# Shaping a nanobody against an AbiEi antitoxin domain protein

A loop tyrosine, contacted by neighboring isoleucine and aspartate residues of the starting nanobody, marks this site on the AbiEi antitoxin C-terminal domain-containing protein from Candidatus Firestonebacteria. All structures and binding effects here are computed, and none has been tested experimentally.

Target: MLKNEMNYILRNTATVFTIRELEMQLGMEKAGLLKRRLNYHVKTGDLYAPRRGVYSKDKKYDSFELAAKLYSPSYISFESVLSKEGVIFQRYPGIYIASYLRRTLEVDGREFNYRKLSEKILYNPSGVENTRGYAMAVKERAFLDMLYLNKRYQFDNIRGLDKEKLSALSALYQDSKLEKRLAEILGKKRGKEC

Starting nanobody: QVQLVESGGGSVQPGESLRLSCQASGRLFRFAAMAWYRQAPGKQRELVARIFANGTINYGDSAWGRFTISRDNTRNTVYLQMTSLNVEDTAVYYCNGIKFWGIDDDARPDYWGRGTQVTVSS

In silico complex, binder last:
Amino acid sequence: MLKNEMNYILRNTATVFTIRELEMQLGMEKAGLLKRRLNYHVKTGDLYAPRRGVYSKDKKYDSFELAAKLYSPSYISFESVLSKEGVIFQRYPGIYIASYLRRTLEVDGREFNYRKLSEKILYNPSGVENTRGYAMAVKERAFLDMLYLNKRYQFDNIRGLDKEKLSALSALYQDSKLEKRLAEILGKKRGKEC
Amino acid sequence: QVQLVESGGGSVQPGESLRLSCQASGRLFRFAAMAWYRQAPGKQRELVARIFANGTINYGDSAWGRFTISRDNTRNTVYLQMTSLNVEDTAVYYCNGIKFWGIDDDARPDYWGRGTQVTVSS
Repeated sequence: MLKNEMNYILRNTATVFTIRELEMQLGMEKAGLLKRRLNYHVKTGDLYAPRRGVYSKDKKYDSFELAAKLYSPSYISFESVLSKEGVIFQRYPGIYIASYLRRTLEVDGREFNYRKLSEKILYNPSGVENTRGYAMAVKERAFLDMLYLNKRYQFDNIRGLDKEKLSALSALYQDSKLEKRLAEILGKKRGKEC
Repeated sequence: QVQLVESGGGSVQPGESLRLSCQASGRLFRFAAMAWYRQAPGKQRELVARIFANGTINYGDSAWGRFTISRDNTRNTVYLQMTSLNVEDTAVYYCNGIKFWGIDDDARPDYWGRGTQVTVSS
């Protein structure tokens, strides 16, 4: 028996769903019927569709949750975490996500910025938490993700970062330039040369 | 290359239990959505159960109340515990893994095992 898609959605604590997620949760052999039923529910006003293939209970869905679901695997990182945690003071209008691809897209007037990390980094769970139903980097992981992609990035407040955690996490990147830059930021000097 | 190897199939009588195992190669396993599908003769392949990296589980209609999927990330193995088997459960059971998926990606790298036969007959 095909599971009722509205029952699944309404009983779920998640605020937003993608067609891919629903197909996988309800079984792929029902995908064509599922899409037609979801679109009917949008037409009747029982669901909101922020874009094609995305469904929410209403217009007030969690945008971080959507960010983590548009492409998988992924986790919220970079400016989104660093600004939230007070490591940088600049506020950015979009959401920044680590994933398997590089992509920028807009949904409901909000920009989603996906930055590619290699599989060895992306799949490493260290410093990535799955609270609230989506994956998000802790500040130390987000700091290193950013530094990995931009060795010259300028951070505003590193006082709250756990130095031992940073050193332990830095190994997952296998990047000597990252290690050198981290040491400079934490106050360790590379040898002095004239 | 990801490889999935199923085991634990065999012949049993109605009412009996079986535990299927799927061994996956590489570190890819812990982040993949892993699933069991089955295909009976003359029928379409159907989802039996799926377990996501975050531990969320989805059971197909055929598994409701009788089957349990689980994963052991240290052994790169996904299991299907089947109980109260009946003749309608006779099928080839396939392990499936999905590595990446996205909103605008109809095709995704997914991986299939060769299958293991389960036969339920008196």

Numbering is sequential along each chain, without an antibody scheme. Each mutant is made from and compared with the reference, the best design so far.

## p.Lys99Asn

Does p.Lys99Asn help or hurt predicted binding? Neither, so the reference stays. In CDR3, Lys99's salt bridge with target Glu119 gives way to a backbone hydrogen bond to target Tyr123, which may offset the loss.

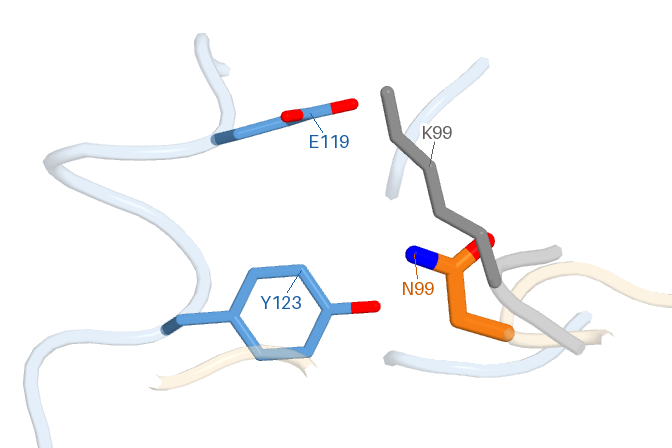
The p.Lys99Asn change, with the old side chain gray, the new one orange and target Glu119 and Tyr123 blue. These views use one predicted model apiece and draw its polar contacts as dashes; some don't hold up in repeat predictions, and the text doesn't count them.

## p.Ile57Met + p.Asn58Tyr + p.Ile103Val + p.Asp104Glu

How does this mutant fare against the reference? It is predicted to fare worse and is dropped. In the reference, CDR3 Ile103 nestles among target residues including Thr18, Val54 and Leu70, while Asp104 engages target Tyr71 and Arg103. In CDR2, Asn58 hydrogen-bonds to target Lys3, and Ile57 makes no lasting contact. The mutant cannot be placed reliably, leaving the cause open.

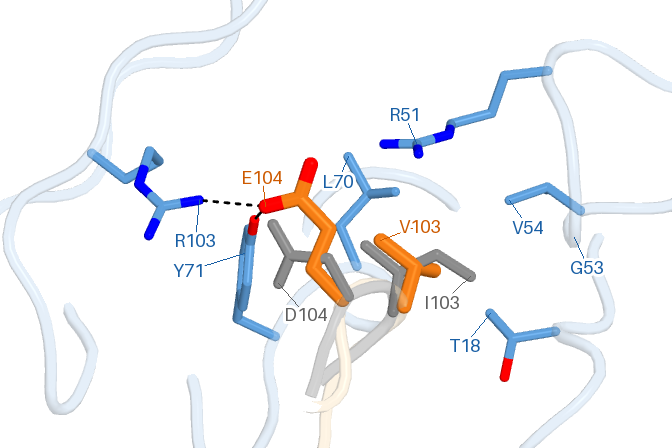
The p.Ile103Val + p.Asp104Glu changes, with target Thr18, Leu70, Tyr71 and Arg103.

## p.Trp101Gln

Would you expect p.Trp101Gln to help engage the target? No, modeled engagement seems unaffected, and the reference stands. CDR3 loses its ring against target Met24, and Ile103 leaves target Gly53. Residue 101 keeps its main-chain hydrogen bond with target Ser72, which may matter more than tryptophan's bulk.

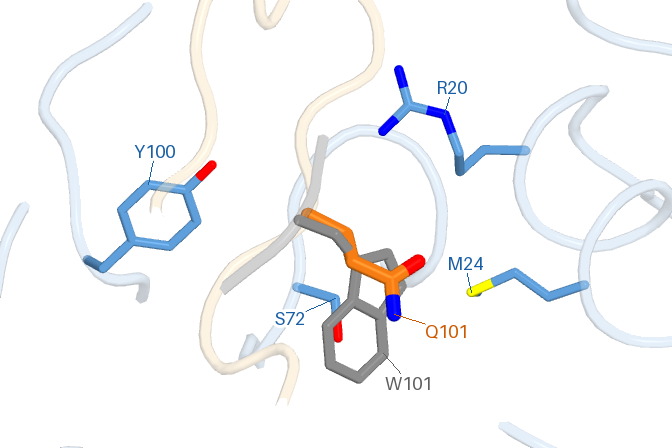
The p.Trp101Gln change, with target Met24 and Ser72.

## p.Phe52Met + p.Trp101Lys + p.Gly102Trp + p.Arg108Phe

True or false: these changes weaken predicted binding. True, so they are discarded. They replace the binder's Phe52 and Trp101 rings on target Met24 and enlarge Gly102 beside target Leu70 and Tyr71; Arg108 has no stable partner. Crowding is plausible, but there is no dependable model to confirm it.

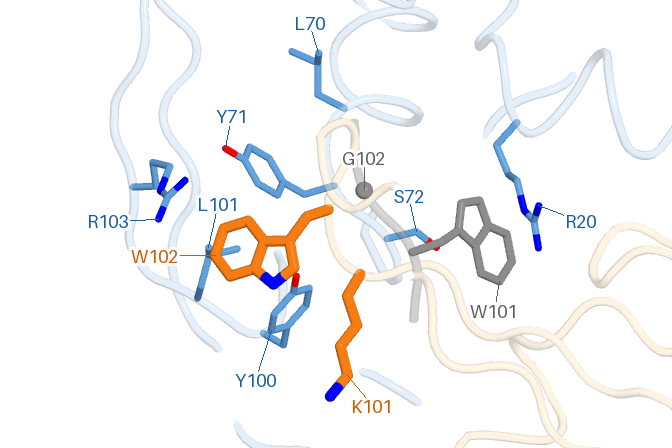
The p.Trp101Lys + p.Gly102Trp changes, with target Arg20, Leu70, Tyr71 and Ser72.

## p.Ala32Asn + p.Trp101Tyr

Does this pair help or hurt? It helps predicted binding and gives a new reference. CDR1 Asn32 adds a hydrogen bond to target Ser72 that alanine lacks. CDR3 Tyr101 preserves the contacts with target Met24 and Ser72 and also rests against Arg20. Binder Arg30 replaces Phe31 on target Tyr123. Either change could supply the gain.

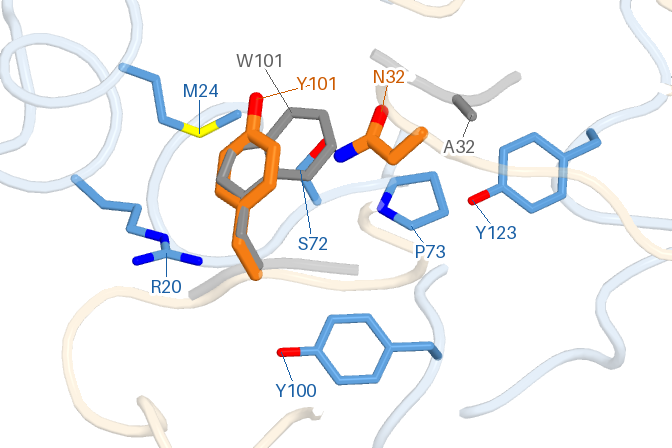
The p.Ala32Asn + p.Trp101Tyr changes, with target Arg20, Met24 and Ser72.

## p.Phe31Leu

How does p.Phe31Leu compare with the reference? It is predicted to fare about equally and is not kept. CDR1 Phe31 now lacks a steady partner and leucine only grazes target Tyr123, so little seems at stake, although binder Arg30 loses a hydrogen bond to that tyrosine's backbone.

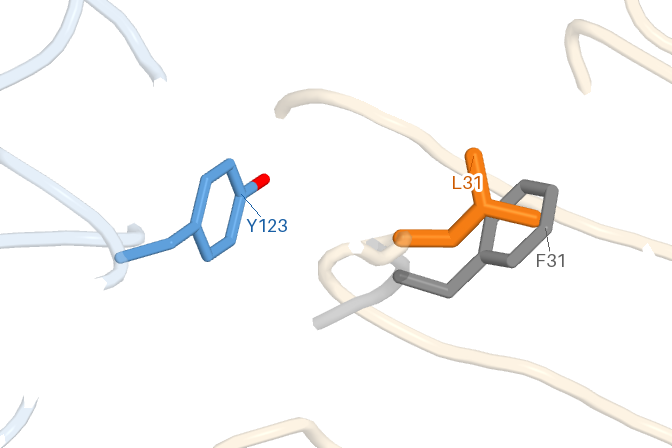
The p.Phe31Leu change, with target Tyr123.

## p.Phe52Arg + p.Tyr101Trp

Should these changes help the nanobody engage? No, they are expected to hinder it and are dropped. CDR2 Phe52 lies against target Met24 and Gln25, whereas charged arginine merely brushes Met24. Trp101 keeps its main-chain bond with target Ser72 but also leaves Met24. Uncovering that nonpolar side chain may be the cost.

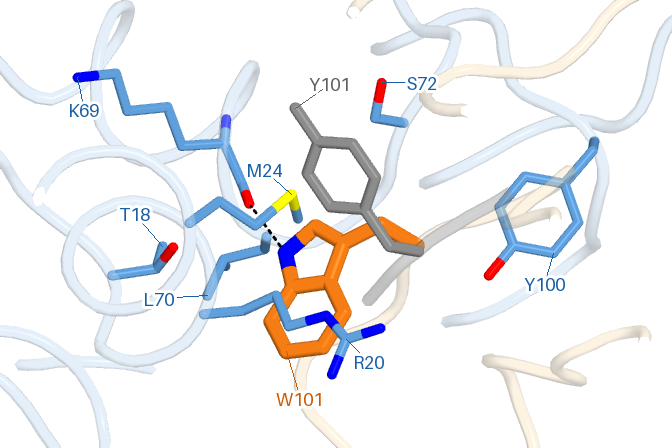
The p.Tyr101Trp change, with target Arg20, Met24, Ser72 and Tyr100.

## p.Ile98Asp + p.Gly102Tyr

True or false: this pair makes a weaker binder. True, predicted binding falls sharply, and the reference stays. In CDR3, a charge replaces Ile98 against target Met24, and a ring replaces glycine beside target Leu70, Tyr71 and Tyr100. Charge burial or crowding could explain this, though no reliable complex emerges.

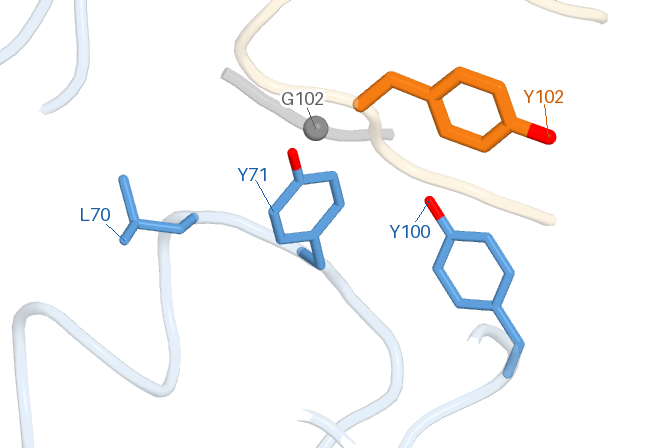
The p.Gly102Tyr change, with target Leu70, Tyr71 and Tyr100.

## p.Tyr59Glu + p.Ala107Arg

Do these changes help or hurt? They help in the model and are carried forward. From positions previously without steady contacts, CDR2 Glu59 skims target Lys3 and CDR3 Arg107 skims target Tyr100. The benefit may be indirect: binder residues 101 and 102 gain backbone hydrogen bonds to target Tyr100, although binder Phe100 leaves target Pro73 and Glu119.

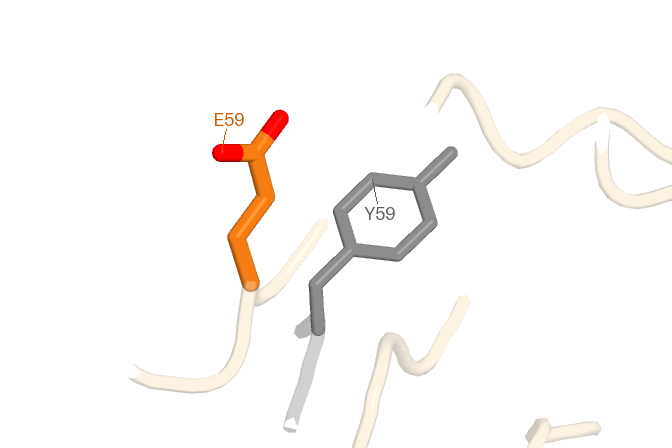
The p.Tyr59Glu change, with no target residue near enough to draw.

## p.Leu28Lys + p.Asn54Thr + p.Phe100Tyr + p.Ile103Val

How does this mutant fare? It is predicted to fare better and becomes the reference. The smaller Val103 retains target Thr18 and Leu70 but releases Arg51, Gly53, Val54 and Tyr71. Binder Asp104 gains a salt bridge with that arginine, perhaps using the freed space. Binder residue 100 still lies against target Tyr100, while 28 and 54 remain peripheral. No single change can take the credit.

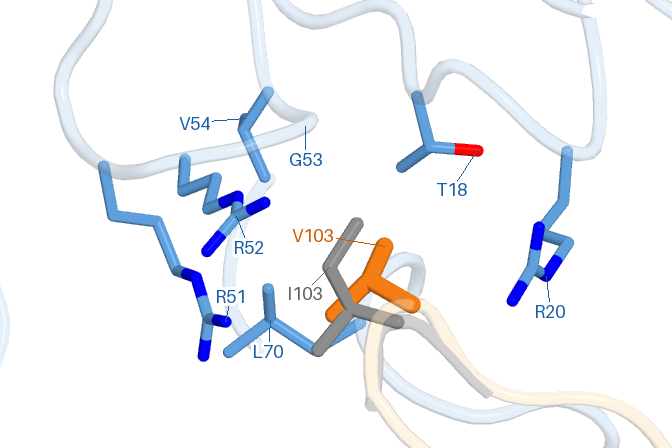
The p.Ile103Val change, with target Thr18, Arg51 and Leu70.

## p.Asn32Ala + p.Asn58Asp + p.Tyr100Gly + p.Val103Ile

Would you expect this combination to help? No, it greatly hinders modeled engagement and is dropped. Ala32 loses the hydrogen bond to target Ser72, Gly100 offers target Tyr100 no ring, and Asp58 approaches the like charge of target Glu21. Binder Lys99 also loses its salt bridge. Together these apparently outweigh Ile103's broader packing.

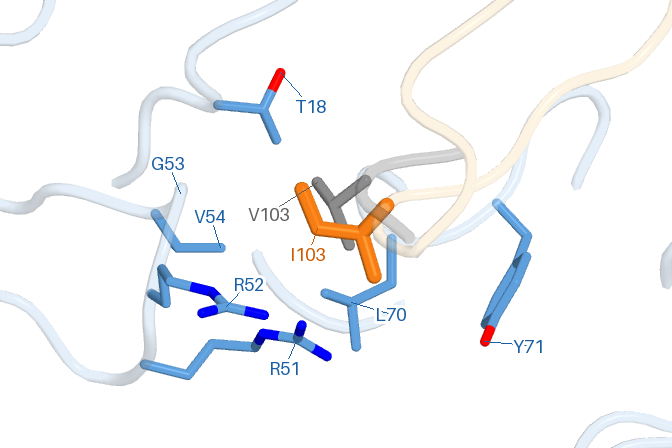
The p.Val103Ile change, with target Thr18, Arg51, Val54 and Leu70.

## p.Thr56Asn

True or false: p.Thr56Asn weakens binding. False, predicted binding strengthens, and this becomes the reference. CDR2 Thr56 only grazes target Asn130, and asparagine has no stable partner, so the contacts do not explain the gain.

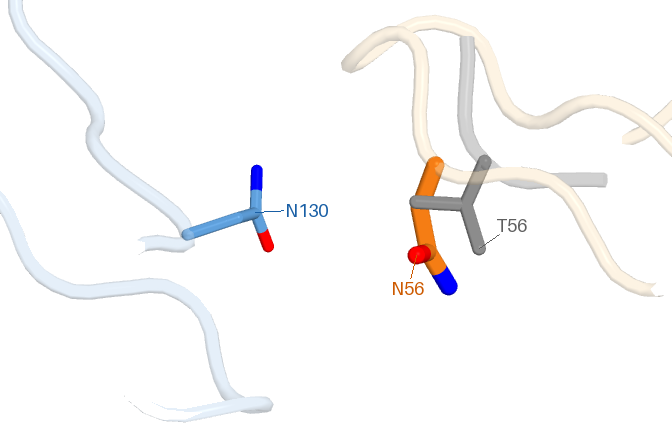
The p.Thr56Asn change, with target Asn130.

## p.Phe29Ser + p.Arg30Ile

Does this CDR1 pair help or hurt? It hurts predicted binding badly and is discarded. Like arginine, Ile30 lies against target Tyr123, but binder Ala53 loses its contact there. Residue 29 has no steady target contact in either form, so phenylalanine may instead support the loop's shape.

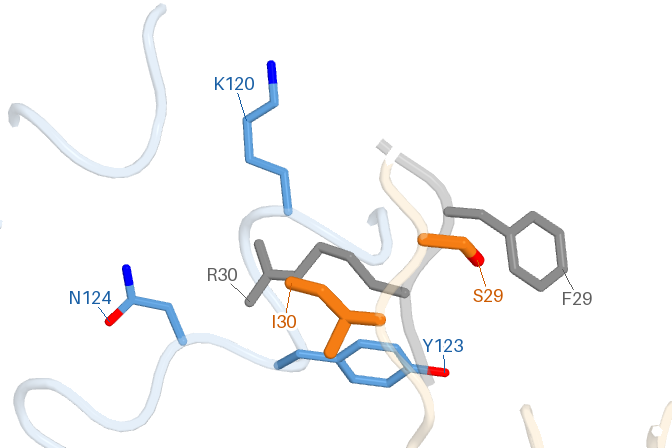
The p.Phe29Ser + p.Arg30Ile changes, with target Lys120, Tyr123 and Asn124.

## p.Phe31Pro + p.Asp104Ser

How does this pair compare with the reference? It is predicted to fare far worse and is not kept. Ser104 still touches target Tyr71 but forfeits aspartate's hydrogen bond to it and the salt bridges with target Arg51 and Arg103. The missing charge is a likely cause, though Pro31, still only brushing target Tyr123, could distort CDR1.

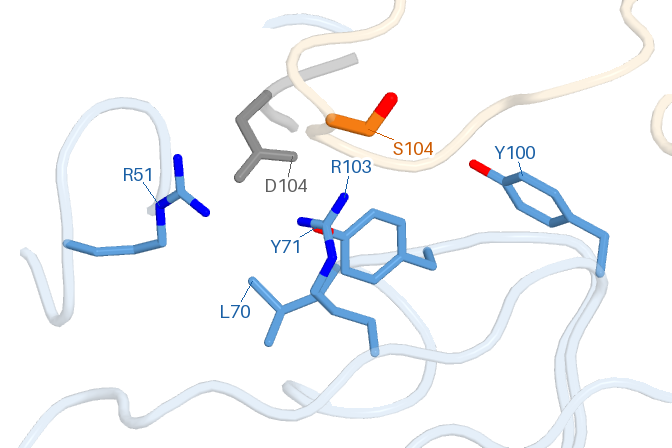
The p.Asp104Ser change, with target Arg51, Tyr71 and Arg103.

## p.Arg30Phe + p.Asn32Leu

Should these changes help engagement? No, they are expected to hinder it severely, so the reference holds. Both original CDR1 residues contact target Tyr123, and leucine's side chain cannot reproduce Asn32's hydrogen bond to target Ser72. Lost polarity may matter, but the mutant's placement is too uncertain to tell.

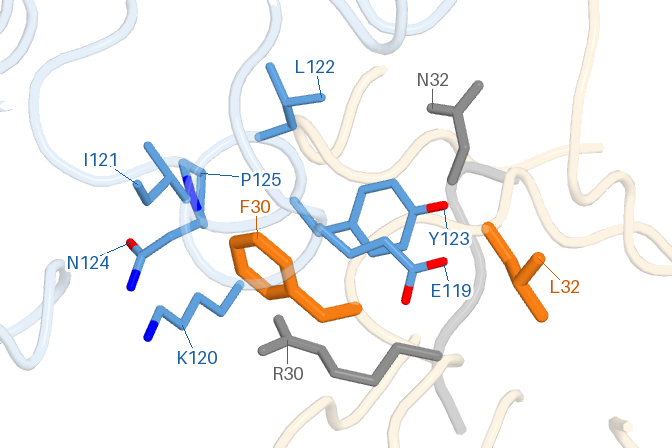
The p.Arg30Phe + p.Asn32Leu mutant laid onto the reference's pose, with target Glu119, Lys120 and Tyr123.

## p.Tyr100Glu

True or false: p.Tyr100Glu weakens predicted binding. True, so tyrosine stays. CDR3 Glu100 still lies against target Tyr100 but brings negative charge near target Glu119, and binder Lys99 and Gly102 lose backbone hydrogen bonds to target Tyr123 and Arg20. Repulsion and the missing ring may both contribute.

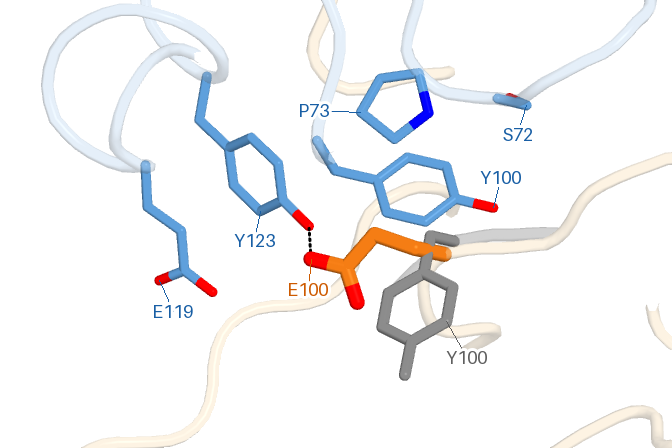
The p.Tyr100Glu change, with target Pro73, Tyr100 and Glu119.

## p.Arg30Ile + p.Asn58Lys

Does this pair help or hurt? It greatly hurts predicted binding and is dropped. Ile30 keeps contact with target Tyr123. CDR2 Lys58 presses against target Gln25, which asparagine only grazes, while binder Leu47 and Glu59 lose their hold there and Asp61 loses its salt bridge with target Arg11. Lysine may displace these neighbors, but Ile30 also appears in another much poorer mutant, so either change could be responsible.

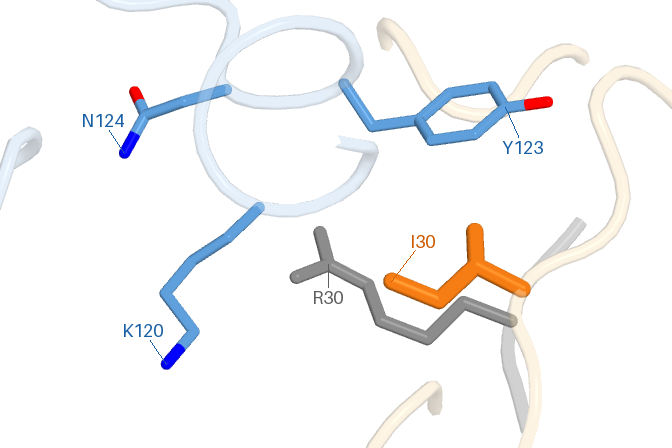
The p.Arg30Ile change, with target Lys120, Tyr123 and Asn124.

## What this target wants

The best design is the reference reached with p.Thr56Asn, which also carries p.Leu28Lys + p.Ala32Asn + p.Asn54Thr + p.Tyr59Glu + p.Phe100Tyr + p.Trp101Tyr + p.Ile103Val + p.Ala107Arg. Its interface is confidently modeled, and its predicted binding is far better than the starting nanobody's.

Final nanobody: QVQLVESGGGSVQPGESLRLSCQASGRKFRFNAMAWYRQAPGKQRELVARIFATGNINEGDSAWGRFTISRDNTRNTVYLQMTSLNVEDTAVYYCNGIKYYGVDDDRRPDYWGRGTQVTVSS

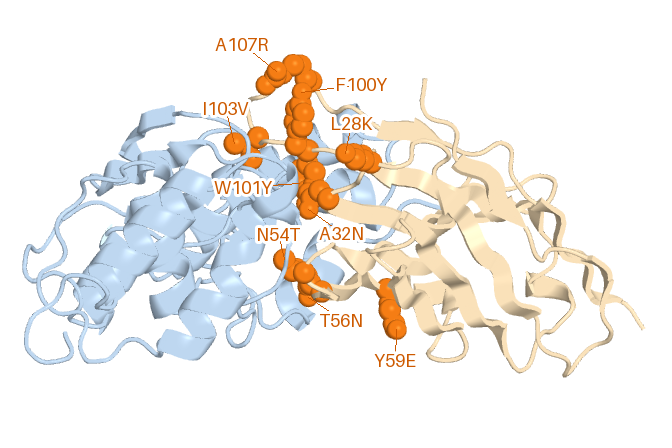
The whole final complex, with the target pale blue, the binder pale orange and side chains differing from the start as orange spheres.

The predictions favor an interface carried by CDR3: an aromatic ring at 100 against target Tyr100, glycine at 102, a branched nonpolar residue at 103 against target Thr18 and Leu70, and aspartate at 104 facing target Arg51, Tyr71 and Arg103. Position 101 holds target Ser72 through its backbone and tolerates some variety, with tyrosine in the best design. In CDR1, the favored designs place asparagine at 32 by target Ser72 and arginine at 30 on target Tyr123.

The predictions disfavor glutamate at binder position 100. Less certainly, because these changes come only in combinations, they also disfavor bulk at 102, charge at 52, 58 or 98, nonpolar replacements at 30 and 32, and loss of the acid at 104.